# Side-chain swaps in a nanobody against a PqqD family protein

Our target was a PqqD family protein from Carnobacterium maltaromaticum.

Target sequence: MDKKLFYIEGKKRLTLLREQNFYICFDPIKLEYFHINVTGAYILYLVSKKCKLDTIVNIFIDEYKIEKNECREIVLSFLDNFPLKNIIYHNLIDNDIYLELPPFK

Starting nanobody, numbered sequentially: QWQLVESGGGLVQAGGSLRLSCTASGFSLDFFDTGWYRQTAGNEREWVAFISTDGSTNYADSVKGRFTISRDNAKNTVYLQMNSLKPEDTAVYYCATYHRLLDTPLSWGQGTPVTVSS

Predicted starting complex, target first:
Amino acid sequence: MDKKLFYIEGKKRLTLLREQNFYICFDPIKLEYFHINVTGAYILYLVSKKCKLDTIVNIFIDEYKIEKNECREIVLSFLDNFPLKNIIYHNLIDNDIYLELPPFK
Amino acid sequence: QWQLVESGGGLVQAGGSLRLSCTASGFSLDFFDTGWYRQTAGNEREWVAFISTDGSTNYADSVKGRFTISRDNAKNTVYLQMNSLKPEDTAVYYCATYHRLLDTPLSWGQGTPVTVSS
């Protein structure tokens, strides 16, 4: 993925900026930054483009040449552990991803 | 929620044995490397053992020869067999999963406490 900067329009705007070999994600509530690797940022970018889970998985199969169920587990595991998943809750509903995740706390 | 659940901890005398279990809930361990960690009060978590998806294992020097990590994919569980326990092994034990495409552990459970008495 070659995007320098992108946004996810959730409850608040999430901003992701590429720094060398990782992305910085700005938390718009705590006003803090944290790092996300390129793979995790790629998942978030595809969420921002309203890609369905199956589409994201197929892109990952093609990009990383790994088994479908493995790709699916990577994508869902990343999103379940994403610190700001509650900010993008509606985005995940709209992409048909939310029901594949454990309930948000 | 996708999580790891540790169990099998308890109180044991020095020289004794315990087997810890790490069971994944909501996802499959088939695709992930798994590590065991431990933490004492006021200290950072210390790596203990690691098992790769291909079955390769690695151990911290402090436990090598005494601890054995293993995996049962049918039960979606990773085990830590701890033998010849010492008071220094007293800690809360955690497991974590990894994938080469993701830089950080996916989750930590609440841990399972192990106390080794003299």
């Amino acid at each position: 993925m070659d995007k320098k900067l992108f946004y996810i329009e959730g409850k608040k705007r999430l901003t992701l900026l590429r720094e060398q070999n990782f992305y910085i994600c700005f938390d718009p509530i705590k006003l803090e930054y944290f790092h996300i690797n390129v793979t995790g940022a790629y998942i978030l970018y595809l969420v921002s483009k309203k890609c369905k889970l199956d589409t994201i998985v197929n892109i990952f199969i093609d990009e990383y040449k790994i088994e479908k169920n493995e790709c699916r587990e990577i994508v869902l595991s990343f999103l379940d552990n994403f610190p700001l998943k509650n900010i993008i809750y509606h985005n995940l509903i709209d992409n048909d991803i939310y029901l594949e995740l454990p309930p948000f706390k | 929620q996708w999580q790891l659940v540790e169990s099998g901890g308890g109180l044991v005398q020095a020289g004794g044995s315990l087997r810890l279990s790490c069971t994944a809930s909501g996802f499959s361990l088939d695709f992930f490397d798994t590590g065991w960690y431990r933490q004492t009060a006021g200290n950072e978590r210390e790596w203990v053992a690691f098992i790769s998806t291909d079955g390769s294992t690695n151990y911290a020097d402090s436990v090598k020869g005494r601890f054995t990590i293993s995996r049962d994919n049918a039960k979606n569980t990773v085990y830590l067999q701890m033998n010849s326990l010492k008071p220094e092994d007293t800690a809360v034990y955690y497991c974590a999963t990894y994938h080469r495409l993701l830089d950080t552990p996916l989750s930590w459970g609440q841990g399972t406490p192990v106390t080794v008495s003299s």

Every structure and binding outcome here came from a predictive model, and nothing was measured at the bench.

## D33N, L102F and D103L

The first mutant carried D33N, L102F and D103L. In the binder's CDR3 loop, L102 lay against target T39, I74 and F78, and D103 against N37; D33, in CDR1, had no lasting contact. It ranked lower than the start and could not be placed reliably, leaving the cause open.

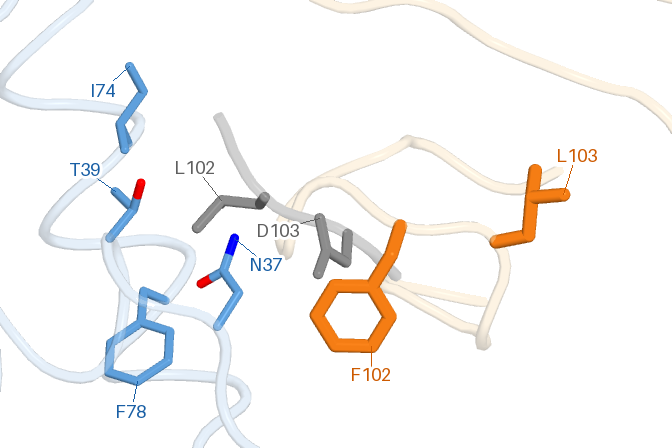
L102F and D103L are overlaid on the earlier pose near target N37, T39, I74 and F78, with old side chains gray, new ones orange and target residues blue. Here and below, any dashes link polar atoms that lie close in one sampled model; a bond that most other predictions lack is treated as absent in the text.

## F31Y

Now take F31Y, where the CDR1 phenylalanine rested on N69, E70 and E73 of a target helix. Computed binding went up, making this mutant the incumbent, our best so far. Tyrosine kept those contacts and hydrogen-bonded to target E67, so its hydroxyl probably suited this acidic patch.

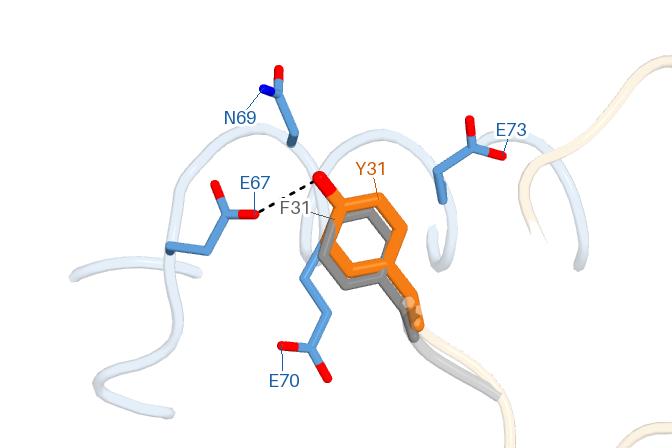
F31Y is shown beside target E67, N69, E70 and E73.

## H99R

H99R replaced a CDR3 histidine that hydrogen-bonded to target E70 and touched I74. The calculation strongly disfavored it and found no convincing pose. You might expect arginine to suit a glutamate, but histidine's compact shape may have mattered more than charge.

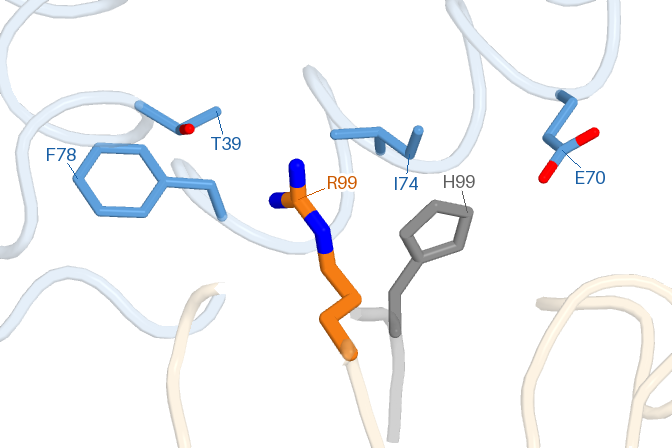
H99R is overlaid on the earlier pose near target T39, E70, I74 and F78.

## S52T, L102I and T104I

This mutant combined S52T in CDR2 with L102I and T104I. Of the old residues, only L102 steadily engaged the target, touching T39, I74 and F78 and hydrogen-bonding through its backbone to N37. The mutant scored far above the incumbent and replaced it.

I102 kept the packing without the hydrogen bond, I104 reached target F78, and T52 made no lasting contact. Binder D103 gained contact with target I36 and a hydrogen bond to the N37 backbone, while binder W2 met E73. Covering the hydrophobic F78 plausibly helped, though no swap was isolated.

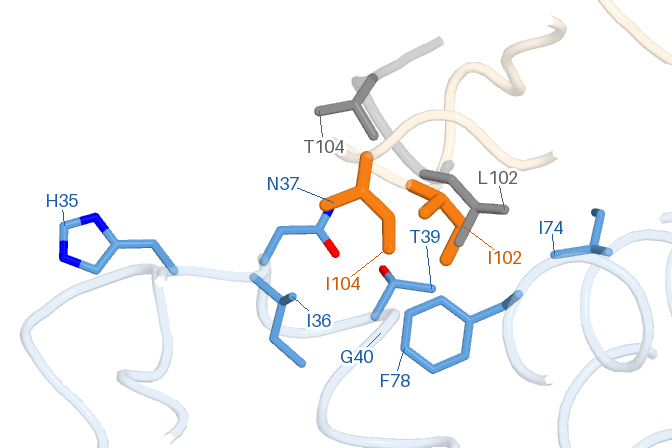
L102I and T104I appear with target I36, N37, T39, I74 and F78.

## I104F

What about I104F, which put a ring where isoleucine touched target F78? Computed binding was essentially unchanged, and I104 stayed. Phenylalanine reached target I36 and N81 as well as F78, but the wider contact brought no evident benefit.

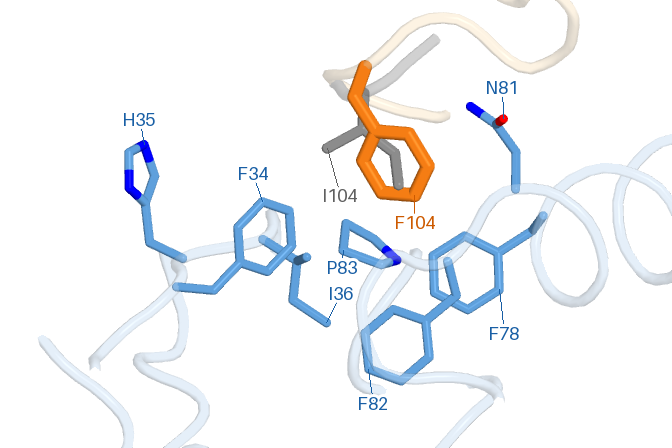
I104F is drawn among target I36, F78, N81 and their neighbors.

## S28I, H99N and L106M

Next came S28I, H99N and L106M. Binder S28 hydrogen-bonded through its backbone to target E73, H99 engaged E70 and I74, and L106 leaned on S77 and F78. This mutant ranked far lower, with no dependable pose. Losing the histidine may have hurt again, but the other swaps could share the blame.

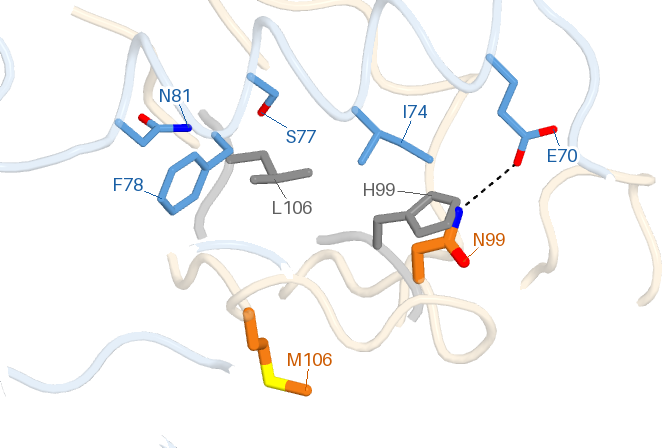
H99N and L106M appear with target E70, I74, S77, F78 and N81.

## S28T, L101P and L106F

Here S28T and L106F, at the contacts with target E73, S77 and F78, joined L101P. Binder L101 touched target Y64 and made backbone hydrogen bonds to N37 and T39. Computed binding fell steeply, and the placement was uncertain. Proline lacks a backbone amide hydrogen, which made it one reasonable suspect.

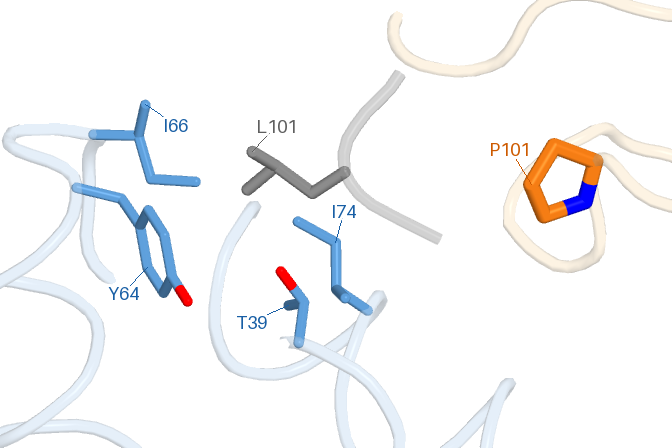
L101P is overlaid on the earlier pose beside target T39, Y64, I66 and I74.

## H99F and S107E

H99F changed the partner of target E70 and I74, while S107E changed a serine that grazed target N81. The pair scored far below the incumbent and gave no trustworthy pose. Phenylalanine cannot make histidine's hydrogen bond, though the added negative charge might also have hurt.

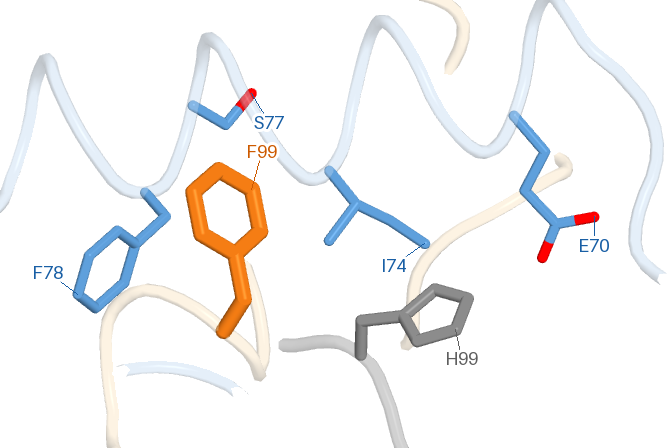
H99F is superimposed on the earlier pose near target E70, I74, S77 and F78.

## I102H

Consider I102H, where isoleucine nestled against target T39, I74 and F78. This mutant was expected to be a much weaker binder. Its pose was unresolved, but a polar ring probably suited that largely hydrophobic patch poorly.

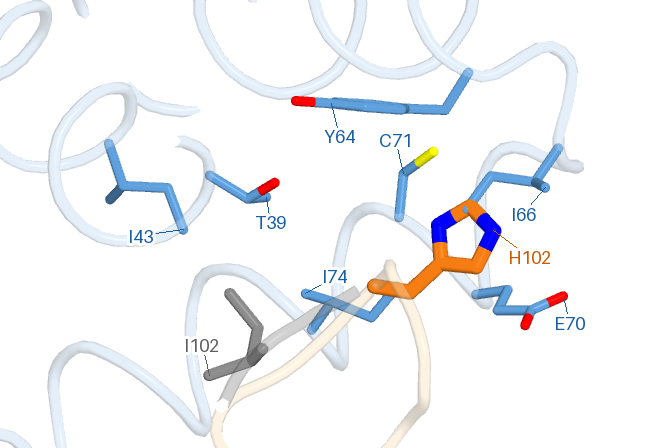
I102H is overlaid on the earlier pose among target residues including T39, I43, Y64 and I74.

## L106W

L106W enlarged the side chain lying on target S77 and F78. Computed binding dropped sharply. Tryptophan merely brushed target N81, and although binder I104 gained contact there, P105 lost its backbone hydrogen bond to N81 and W2 left target E73. The bulky ring apparently failed to fit leucine's place.

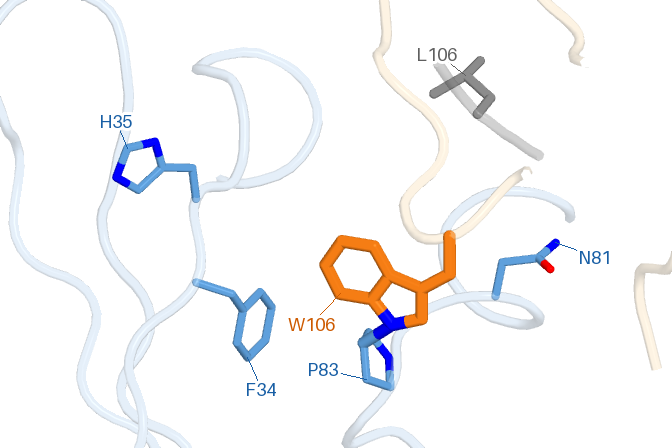
L106W is shown near target F34, H35, N81 and P83, with the old binder laid onto the new pose.

## L101Q

With L101Q, glutamine replaced the leucine that touched target Y64 and hydrogen-bonded to N37 and T39. The mutant ranked far lower and had no reliable placement. Glutamine can make the same backbone bonds, so leucine's side chain probably mattered in its own right.

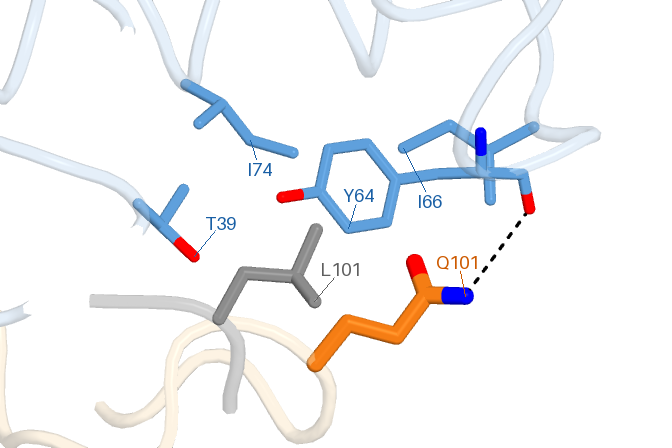
L101Q appears beside target T39, Y64, I66 and I74.

## I102V and I104T

I102V and I104T changed the isoleucines that together covered target T39, I74 and F78. The pair was heavily disfavored by the calculation, which settled on no clear pose. Both swaps removed hydrophobic surface, perhaps leaving that patch poorly covered.

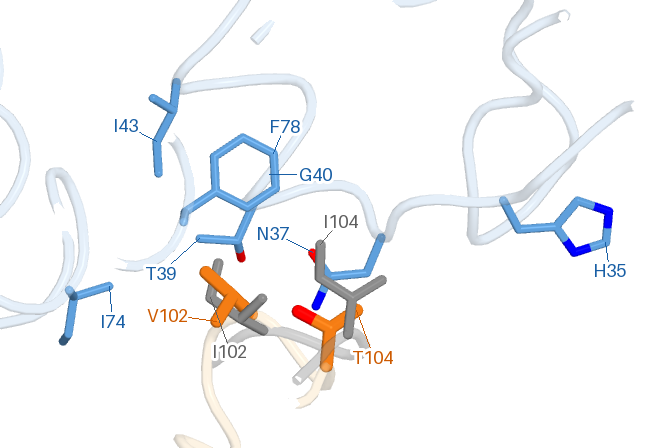
I102V and I104T are drawn with target N37, T39, I74 and F78.

## Y31F, D103Y and S107E

Then came Y31F, D103Y and S107E. Binder Y31 hydrogen-bonded to target E67 and lay along the adjoining helix, D103 engaged I36 and N37, and S107 skimmed N81. The result scored far below the incumbent, without a credible pose. Removing the hydrogen-bonding groups of Y31 and D103 was one possible cause.

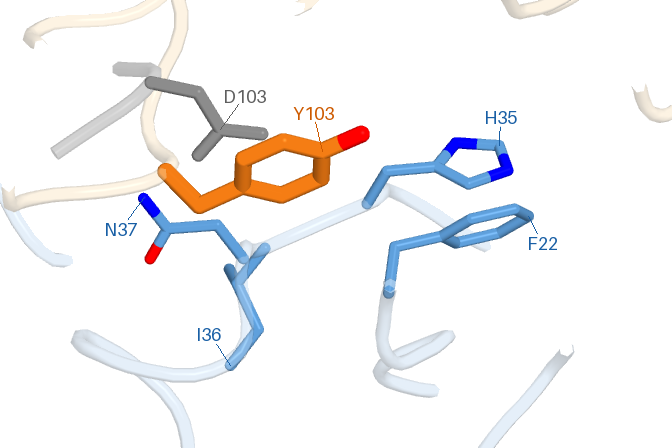
D103Y is shown with target F22, H35, I36 and N37.

## L106E

L106E put glutamate where leucine met target S77 and F78. Computed binding went down a long way. The model could not position this mutant with confidence; burying a charge against F78 would probably have been costly.

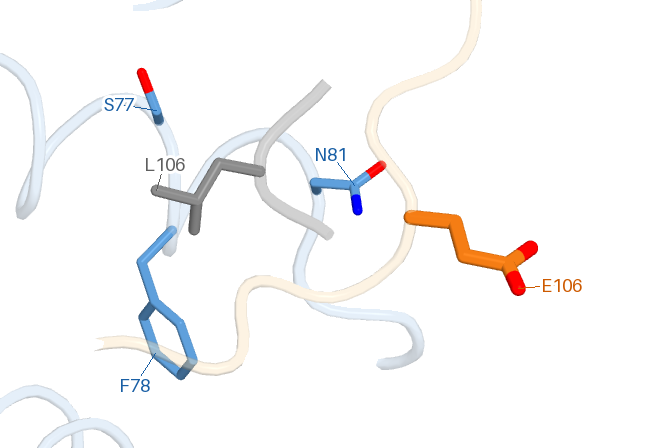
L106E is overlaid on the earlier pose beside target S77, F78 and N81.

## S28T and D30S

Back in CDR1, S28T came with D30S. The S28 backbone hydrogen-bonded to target E73, while D30 had no steady partner. This mutant ranked far higher and became the incumbent.

T28 kept the backbone bond and added a side-chain hydrogen bond to E73, and binder F27 settled against that same glutamate. S30 made no lasting contact, but removing a negative charge near an acidic helix may also have helped. The two effects were not separated.

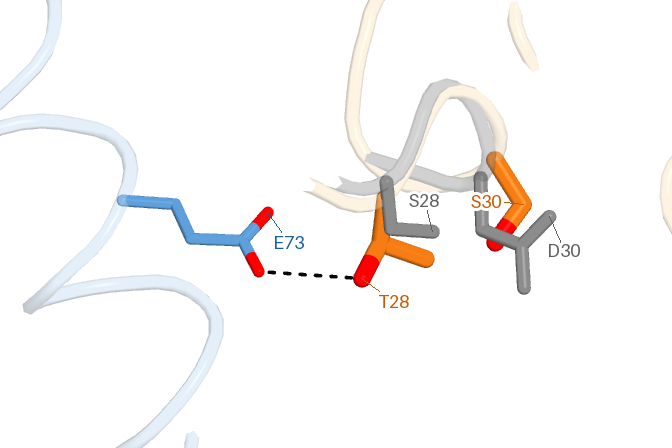
S28T and D30S appear with target E73.

## T28D and L101I

T28D replaced the threonine bonded to target E73, and L101I changed the leucine now touching Y64 and I66 while bonding to N37 and T39. The mutant was expected to be a far weaker binder, and its pose was doubtful. Aspartate may have repelled E73, or isoleucine's branching may have disturbed the loop.

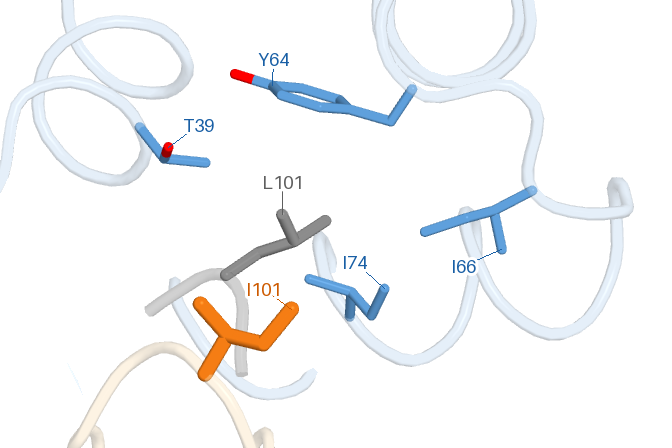
L101I is superimposed on the earlier pose near target T39, Y64, I66 and I74.

## D103G, I104E and P105A

D103G, I104E and P105A changed a stretch of CDR3 where D103 held target I36 and N37, I104 touched F78, and the P105 backbone bonded to N81. The calculation strongly disfavored the combination. G103 and A105 only grazed N37 and N81, respectively, E104 had no steady contact, and binder F27 left target E73. Lost packing and a floppier loop could both have contributed.

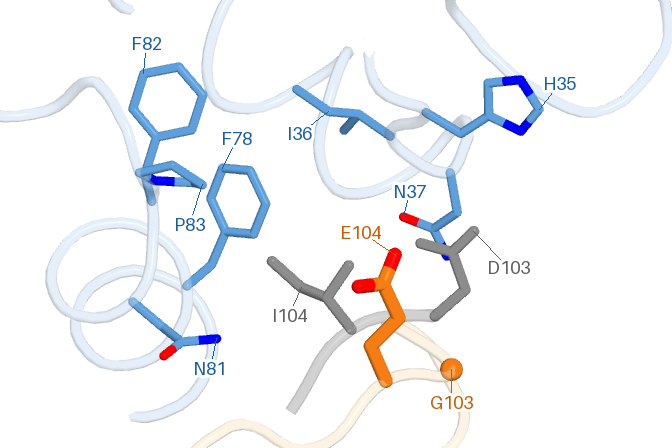
I104E and D103G are drawn with target I36, N37, F78 and N81.

## What this target wanted

The best design carried S28T, D30S, F31Y, S52T, L102I and T104I. It ranked far higher than the start, with a confidently predicted interface.

Final sequence: QWQLVESGGGLVQAGGSLRLSCTASGFTLSYFDTGWYRQTAGNEREWVAFITTDGSTNYADSVKGRFTISRDNAKNTVYLQMNSLKPEDTAVYYCATYHRLIDIPLSWGQGTPVTVSS

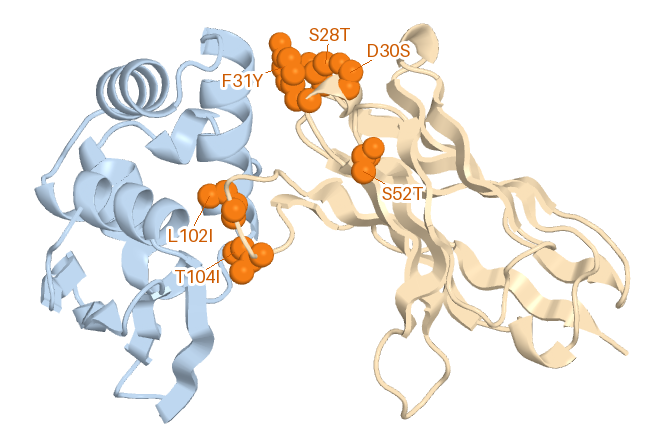
The whole final complex shows the target in pale blue, the binder in pale orange and side chains changed from the start as orange spheres.

So what should you take away? Along the target's acidic stretch, the predictions favored hydrogen-bond donors: binder Y31 for E67, H99 for E70 and T28 for E73. The binder's aromatic W2, F27 and F32 also surrounded E73.

Over the hydrophobic surface, they favored aliphatic CDR3 side chains: L101 against target Y64 and I66, I102 against T39, I74 and F78, and I104 and L106 around F78. Binder L101, D103 and P105 secured that loop through hydrogen bonds involving backbone atoms. Position 104 accepted phenylalanine without gain.

The single swaps argued against polar residues at binder positions 101 and 102, tryptophan or negative charge at 106, and arginine at 99. More tentatively, because those swaps came in groups, the predictions favored keeping D103 and avoiding acids at 28 and 104.